A glutamate in a loop near the target's C-terminus sits at a crossroads of the binding site, within reach of all three CDRs of the starting nanobody. The target is a 4'-phosphopantetheinyl transferase domain-containing protein from Thalassospira, possibly just one domain of it. All structures and binding effects here are predictions from computer models, not measurements.

Target sequence: MLRNLALKHLGPSQAFEVSKEPSGRPVVRLSDKALMASISHSRDLVCVALGCDEQIAVGIDVEFHEPDRNIEGMIRSLGWADVGLSAGAFYNEWCLYEARFKATGITARNEQPEMCVCALAVPAQYSGMLVWASEPSDSSNR

Starting binder: QVQLVESGGGLVQPGRSLRLSCAASGYDLSFNSMAWYRQAPGKQRELVASITRRGRTNYADSVKGRFTISRDNGKNTVYLQMNSLKPEDTAVYYCNVKLLNYWGQGTQVTVSS

Co-folded model of the target and the binder:
């Protein structure tokens, strides 16, 4: 899967390697260019995201809606008073929380940088989120 | 809470060396690219060096060949080795997590006779 996505975006003529960063995050190396990757799986579903270069932070998360999950209790313990009690509302926020952590390493919702967010097209018993951001350029970072 | 703490600054004579450290707490530095910036009095903050998660480095022209950025993810620390220091290197040096816009409080480097 990762190899095929890299070939689709970067072309078949480039060398291709998969490795891990010390954080455990997957990295795709293509010739002299490293790509950020994020992987998530839940039950029968695996999702993969690739950044177009290593300056793109990317995170993806997919979750099966577990019927016995104590959603109300989790919302209370996480301090998510603004999140609805339906499975859809909870799991959308949970996937966003996990995807942002995978991209940034930050757990606190209020400390997350602005990122692009996309809800994944997944089967109805699942929720999925993709997030990404570009690092600021060296000259614009103040 | 995330904190970045720079250390290793001081007063040194021209031609000498210093090694700056940036230690993080509450955040795993291996997640992001890191940078050192400096700001002299009355000037804008400028990039000194950056290092990606995989170790690719970039340097300002004024420090190439003299300064080396490195990271030790096991110690959750980023370093700036500064050799052949000049009076124009006098500044407050800050470390930065580029994506998150986190900054330390800075460490003073003064190069003077």
């Amino acid at each position: 899967m990762l190899r095929n996505l890299a070939l689709k975006h970067l072309g078949p003529s480039q060398a291709f390697e998969v490795s891990k960063e010390p954080s455990g995050r997957p990295v795709v190396r293509l010739s002299d260019k490293a790509l950020m990757a994020s992987i998530s799986h839940s039950r029968d579903l695996v999702c993969v995201a690739l950044g177009c270069d290593e300056q793109i932070a990317v995170g993806i998360d997919v979750e099966f809606h577990e019927p016995d999950r104590n959603i109300e209790g989790m919302i209370r313990s996480l301090g998510w008073a603004d999140v609805g009690l339906s499975a859809g509302a909870f799991y959308n926020e949970w996937c966003l929380y996990e995807a942002r952590f995978k991209a940034t390493g930050i757990t606190a919702r209020n400390e997350q940088p602005e990122m692009c967010v996309c809800a994944l097209a997944v089967p109805a018993q699942y929720s999925g989120m993709l997030v990404w951001a570009s690092e600021p350029s060296d000259s614009s970072n103040r | 809470q995330v904190q970045l703490v720079e250390s290793g600054g001081g007063l040194v004579q021209p031609g000498r060396s210093l090694r700056l450290s940036c230690a993080a707490s509450g955040y795993d530095l291996s997640f992001n690219s890191m940078a050192w910036y400096r700001q002299a009095p009355g000037k804008q903050r400028e990039l000194v060096a950056s290092i990606t998660r995989r170790g690719r480095t970039n340097y300002a022209d004024s420090v190439k060949g003299r300064f080396t950025i490195s990271r030790d993810n096991g110690k959750n620390t980023v370093y700036l080795q500064m050799n052949s220091l000049k009076p124009e290197d006098t500044a407050v040096y800050y470390c930065n997590v580029k994506l998150l816009n986190y900054w330390g409080q800075g460490t003073q480097v003064t190069v003077s006779s």

Numbering is sequential along each chain, with no antibody scheme applied. The glutamate is target Glu135. At the start, CDR1 lies against target residues 101 to 106, a helix end and the loop after it, while the binder's framework reaches target Asp138, Asn141 and Arg142. Each trial mutates the running best and is compared with it.

## Trial 1: p.Leu99Ala

Binder Leu99, in CDR3, packs against target Thr104 and Glu135. The mutation makes the binder's predicted binding worse, and it is dropped. The model cannot place the variant reliably. Alanine is probably too short to fill the space between those residues.

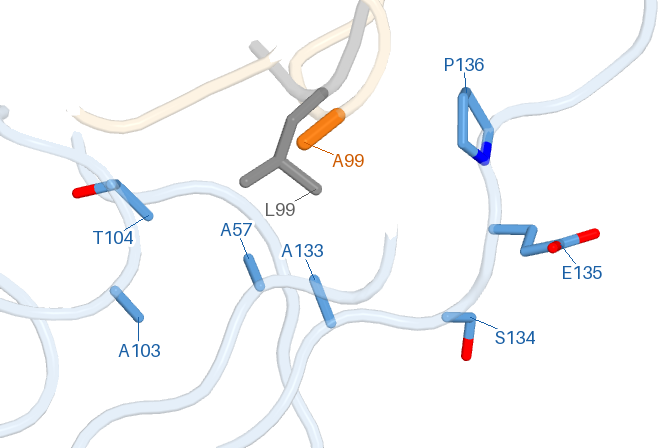
Position 99 in p.Leu99Ala near target Thr104 and Glu135, with the old side chain gray, the new one orange and target residues blue. These views use one predicted model apiece and draw its polar contacts as dashes; the text follows the consensus of the predictions, so the two can differ.

## Trial 2: p.Asp28Leu

Binder Asp28, in CDR1, has no lasting contact with the target. After the mutation, predicted binding improves, and this becomes the running best. Leu28 rests on target Phe101 and Thr107 and forms a backbone hydrogen bond with target Gly105. Binder Gly26 also pairs with the target Thr107 backbone, though a few contacts elsewhere lapse. A hydrophobic side chain likely suits this aromatic neighborhood better than a charge, which is costly to bury.

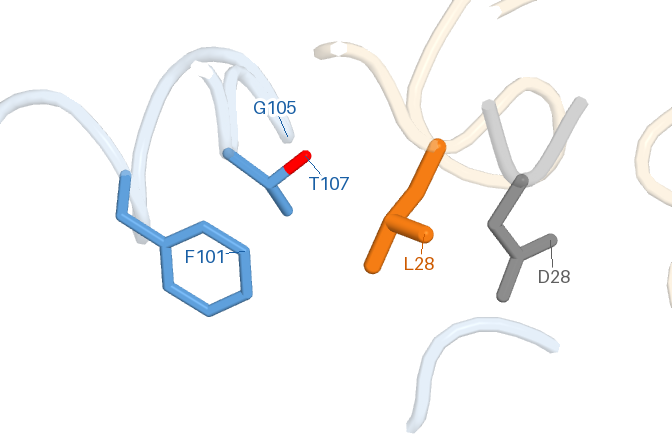
p.Asp28Leu beside target Phe101, Gly105 and Thr107.

## Trial 3: p.Phe31Ile

Binder Phe31, in CDR1, nestles among target Ser23, Arg25, Phe101, Lys102, Thr104 and Gly105, and its backbone hydrogen-bonds to that arginine. Carrying isoleucine, the binder forms a much weaker predicted interaction than the running best, which stays. No dependable pose emerges. Hydrophobicity alone seems insufficient, perhaps because a branched chain cannot cover the surface that a flat ring does.

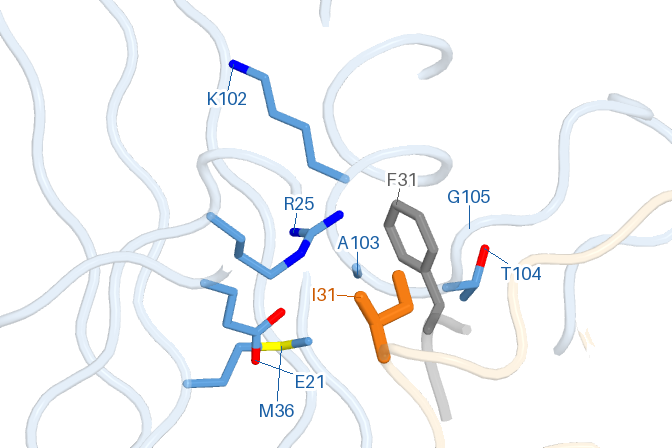
p.Phe31Ile near target Arg25, Lys102, Thr104 and Gly105.

## Trial 4: p.Arg53Pro/p.Leu99Thr/p.Leu100Ala

Binder Arg53, in CDR2, forms salt bridges with target Glu21 and Glu135. In CDR3, Leu99 now touches target Ala57, Thr104, Ala133 and Glu135, and Leu100 touches target Pro113 and Met115. With these mutations, the binder is predicted to hold the target far less firmly, and none is kept. Its placement is uncertain. Losing a charge and shrinking both leucines could each hurt, and their effects cannot be separated.

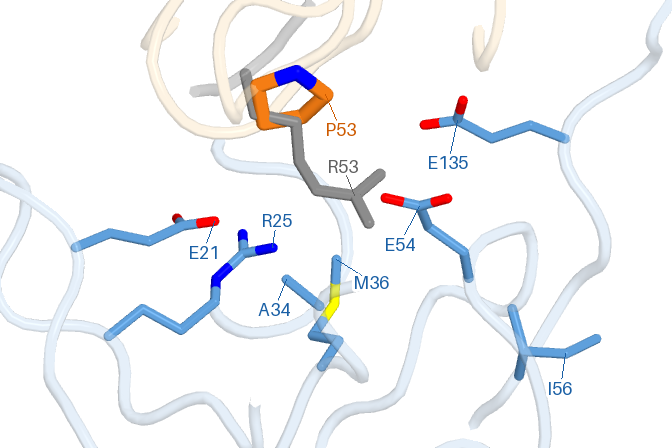
p.Arg53Pro near target Glu21, Met36 and Glu135.

## Trial 5: p.Phe31Tyr

This mutation adds a hydroxyl to the binder ring lying between target Arg25 and Phe101. It makes essentially no difference to predicted binding, so Phe31 stays. Tyrosine keeps the same contacts except for target Lys102. Set beside isoleucine, this suggests that the ring is what matters.

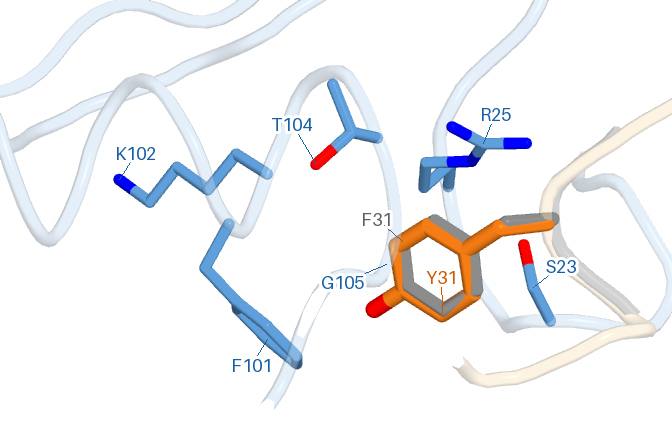
p.Phe31Tyr among target Ser23, Arg25, Phe101 and Thr104.

## Trial 6: p.Ser33Arg

Binder Ser33, in CDR1, hydrogen-bonds to target Glu135 through both side chain and backbone. Predicted binding after the mutation is reduced, and serine is retained. Arg33 makes salt bridges with target Glu135 and Asp138, but the serine's hydrogen bonds vanish, as does the one from binder Tyr37 to target Asn141. The long side chain may disturb a close fit more than its charge helps.

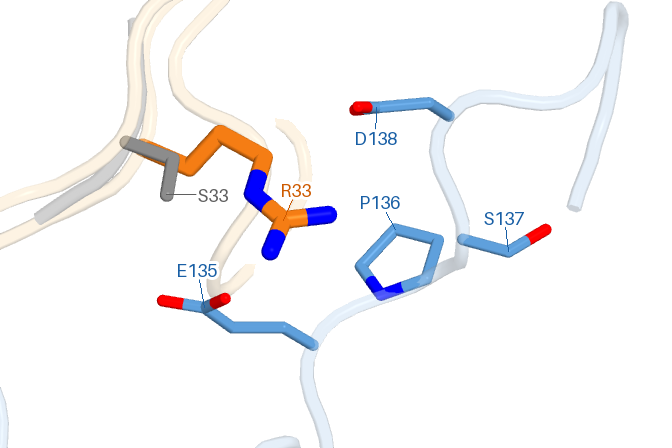
p.Ser33Arg beside target Glu135 and Asp138.

## Trial 7: p.Gly26Asn/p.Tyr27Gly/p.Ser50His

In CDR1, binder Gly26 pairs with the backbone of target Thr107 and Ala108, and Tyr27 lies on target Gly105 and Ile106. In CDR2, Ser50 hydrogen-bonds to target Asp138. The triple mutant's modelled interaction is far weaker than that of the running best, and it is discarded. The model finds no convincing arrangement. Disrupted backbone pairing is plausible, but no single mutation can be blamed.

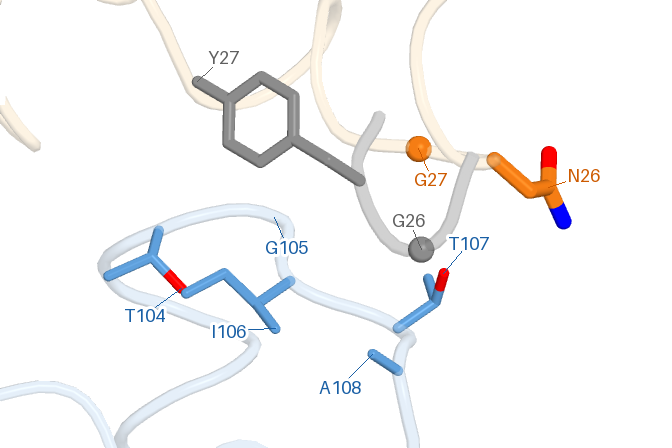
p.Gly26Asn/p.Tyr27Gly laid onto the earlier design's pose, beside target Gly105, Ile106, Thr107 and Ala108.

## Trial 8: p.Ser50Arg

Here only binder Ser50, the hydrogen-bond partner of target Asp138, changes. With arginine, the binder is expected to hold the target about as firmly, and the running best stands. Arg50 forms a salt bridge with that aspartate, while binder Arg53 loses its bridge to target Glu135. Gain and loss may cancel.

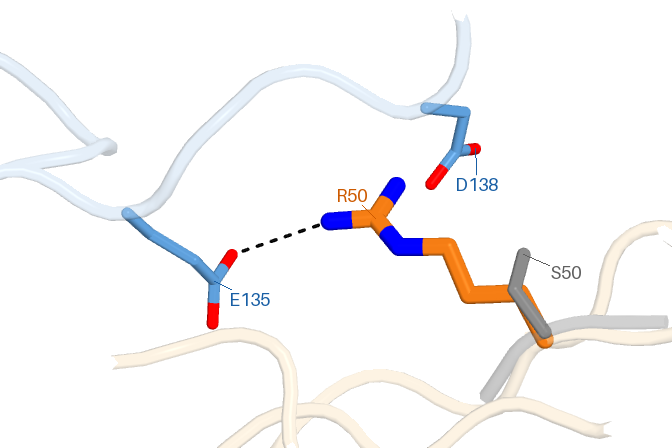
p.Ser50Arg near target Glu135 and Asp138.

## Trial 9: p.Phe31Asp

Aspartate replaces the binder ring that touches target Arg25, Phe101 and Lys102. This makes predicted binding far worse, and the mutation is dropped. The variant has no well-defined pose. Nearby positive charges apparently cannot compensate for the missing ring, in line with the isoleucine and tyrosine results.

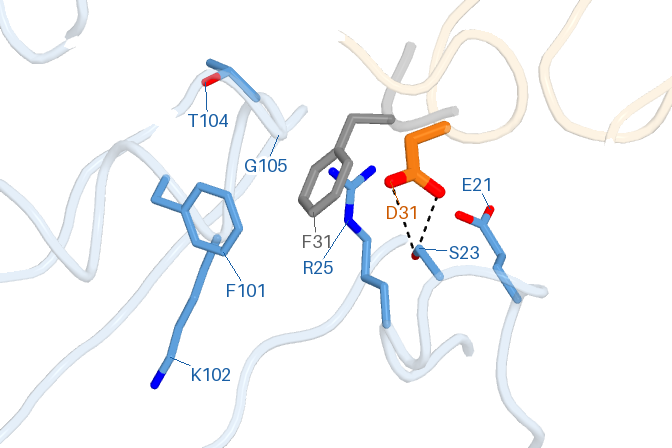
p.Phe31Asp near target Arg25, Phe101 and Lys102.

## Trial 10: p.Tyr27Val

Binder Tyr27 packs on target Gly105 and Ile106, with a backbone hydrogen bond to target Thr107. Computed binding improves after the mutation, giving a new running best. Binder Val27 touches only target Ile106. Elsewhere, binder Asn58 regains a hydrogen bond to target Asp138 and Leu100 reaches target Thr104, while other contacts fade. A compact hydrophobic side chain may let the loops settle better, though the contacts do not clearly explain the gain.

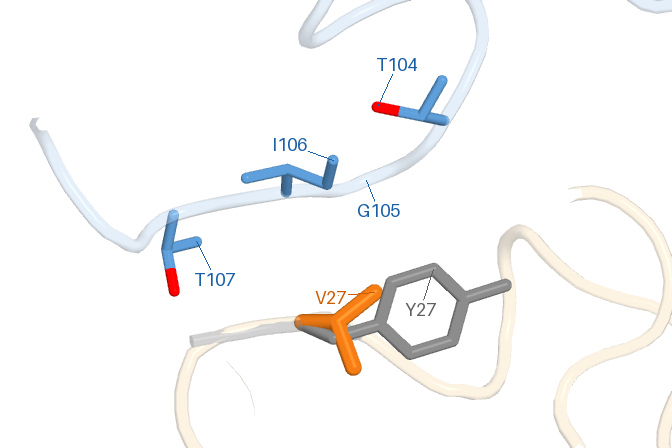
p.Tyr27Val beside target Gly105, Ile106 and Thr107.

## Trial 11: p.Ser30Thr/p.Arg56Ser/p.Leu100Ile

Binder Ser30, in CDR1, touches target Ser23, Arg56 in CDR2 has no stable partner at this stage, and Leu100 lies on target Thr104, Ile106 and Pro113. Carrying all three mutations, the binder forms a stronger predicted interaction and becomes the running best. The new residues have the same partners as the old. Elsewhere, binder Arg54 gains a salt bridge to target Glu21, and binder Val2 returns to target Ile106. Subtle repacking may be responsible, but the credit belongs to the set.

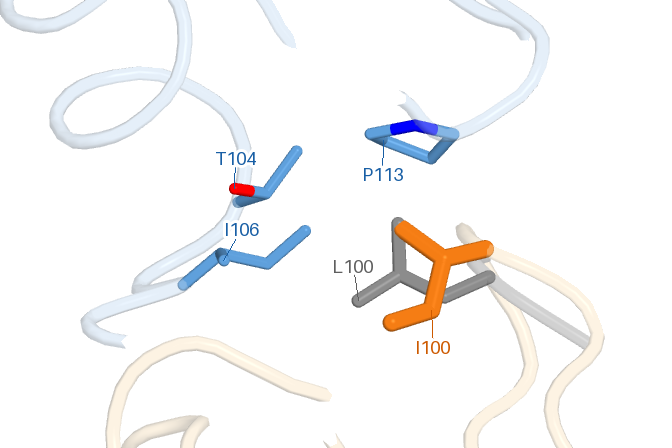
p.Leu100Ile against target Thr104, Ile106 and Pro113.

## Trial 12: p.Val27Tyr/p.Thr30Ser/p.Arg53Asn

Binder Val27 touches target Ile106, Thr30 touches target Ser23, and Arg53 bridges target Glu21 and Glu135 while resting on target Met36. The variant is predicted to hold the target much less firmly and is set aside. The reverted CDR1 residues keep their partners, but Asn53 offers only a hydrogen bond to target Glu21. The lost salt bridges may matter, although the reversions could account for much of the drop.

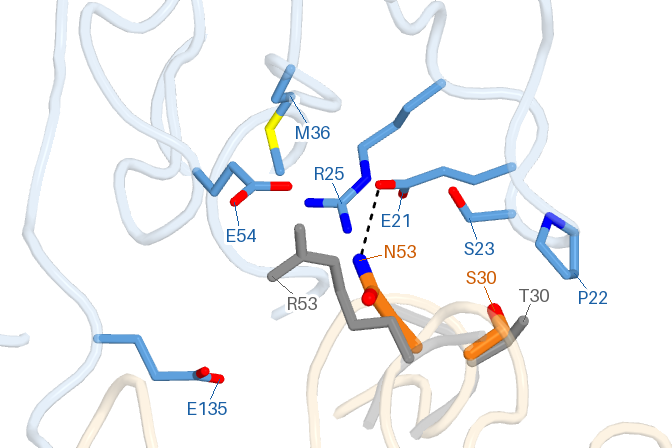
p.Thr30Ser/p.Arg53Asn near target Glu21, Ser23, Met36 and Glu135.

## Trial 13: p.Leu28Ile/p.Arg53Met/p.Arg54Thr

Binder Leu28 sits on target Phe101 and Thr107. Arg53 and its CDR2 neighbor Arg54 both pair with target Glu21, and Arg53 also with target Glu135. Together the mutations make predicted binding far worse, and none is carried forward. Ile28 keeps target Phe101 but leaves Thr107. Met53 and Thr54 pack around target Met36, without salt bridges. Packing seems a poor substitute for charge here, though the mutations are not tested separately.

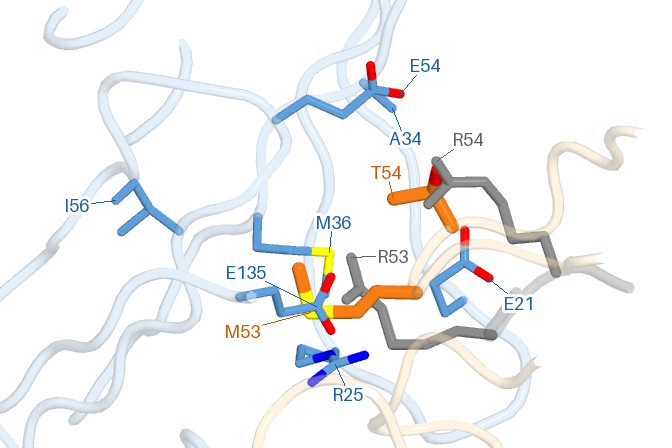
p.Arg53Met/p.Arg54Thr near target Glu21, Ala34, Met36 and Glu135.

## Trial 14: p.Arg54Leu

Binder Arg54, whose contact is the salt bridge to target Glu21, now changes alone. Predicted binding falls sharply, so arginine stays. Leu54 packs against target Glu21, Val27, Ala34 and Met36, but binder Arg53 also loses its bridge to that glutamate. Leaving the acid without either partner probably costs more than the hydrophobic contacts return.

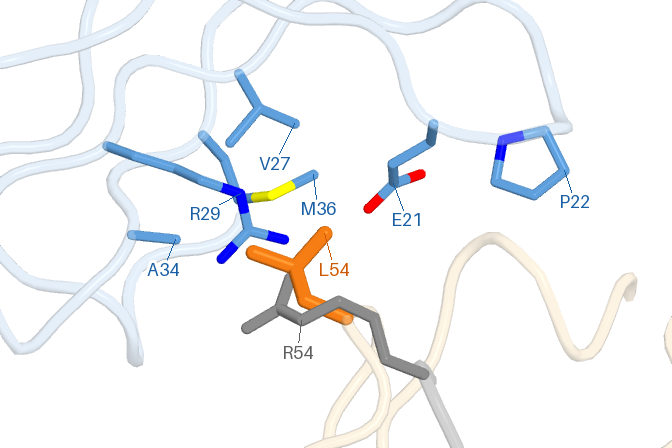
p.Arg54Leu near target Glu21, Val27, Ala34 and Met36.

## Trial 15: p.Val27Tyr/p.Thr30Ser/p.Ile100Leu

These mutations restore starting residues at binder Val27, on target Ile106, at Thr30, on target Ser23, and at Ile100, on target Thr104, Ile106 and Pro113. The modelled interaction is far weaker than that of the running best, which is kept. Tyr27 recovers its earlier contacts, Leu100 trades target Ile106 for Met115, and binder Arg54 loses its salt bridge. The reverted residues may shift the fit as a group.

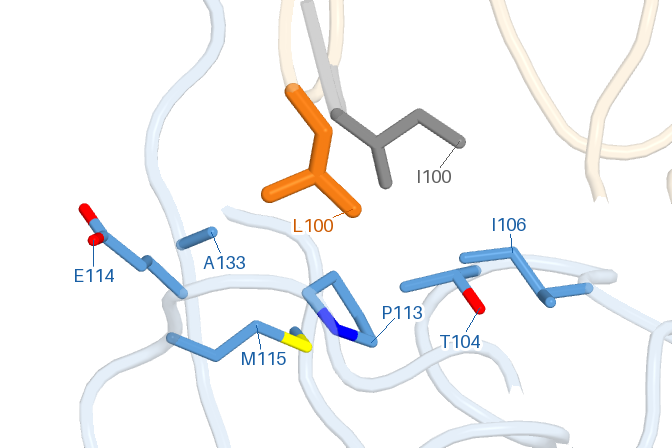
p.Ile100Leu near target Thr104, Ile106, Pro113 and Met115.

## The final design

The overall best comes from trial 11 and carries p.Tyr27Val/p.Asp28Leu/p.Ser30Thr/p.Arg56Ser/p.Leu100Ile. It is predicted to bind far better than the start, with moderate confidence in the modelled interface.

Final binder: QVQLVESGGGLVQPGRSLRLSCAASGVLLTFNSMAWYRQAPGKQRELVASITRRGSTNYADSVKGRFTISRDNGKNTVYLQMNSLKPEDTAVYYCNVKLINYWGQGTQVTVSS

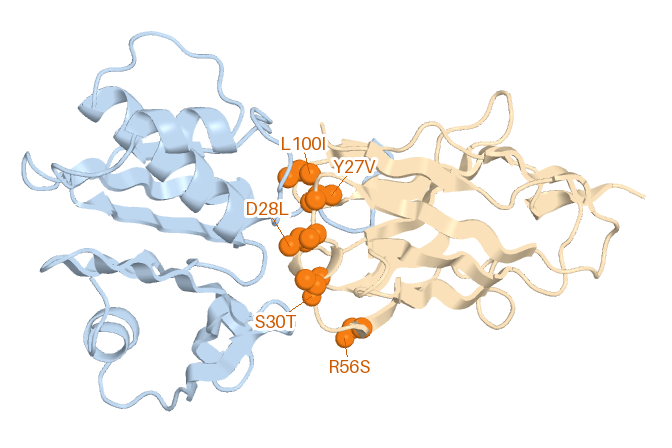
The whole final complex, with the target pale blue, the binder pale orange and side chains that differ from the start as orange spheres.

## What the target wants

The predictions favor a CDR1 fitted closely to the target's helix end and following loop. That means an aromatic ring at binder position 31, leucine at 28 against target Phe101, and valine over tyrosine at 27, with Gly26 pairing backbone to backbone. In CDR3 they favor leucine at 99 and isoleucine at 100, the latter supported only in combination, like Thr30 and Ser56.

Facing target Glu21 and Glu135, they favor arginine at binder position 54 and probably at 53, which is never changed alone, with a small hydrogen-bonding serine at 33. They argue against isoleucine or aspartate at 31, alanine at 99 and uncharged replacements for the arginine pair. Extra salt bridges are no sure gain: arginine is predicted to be neutral at 50 and harmful at 33.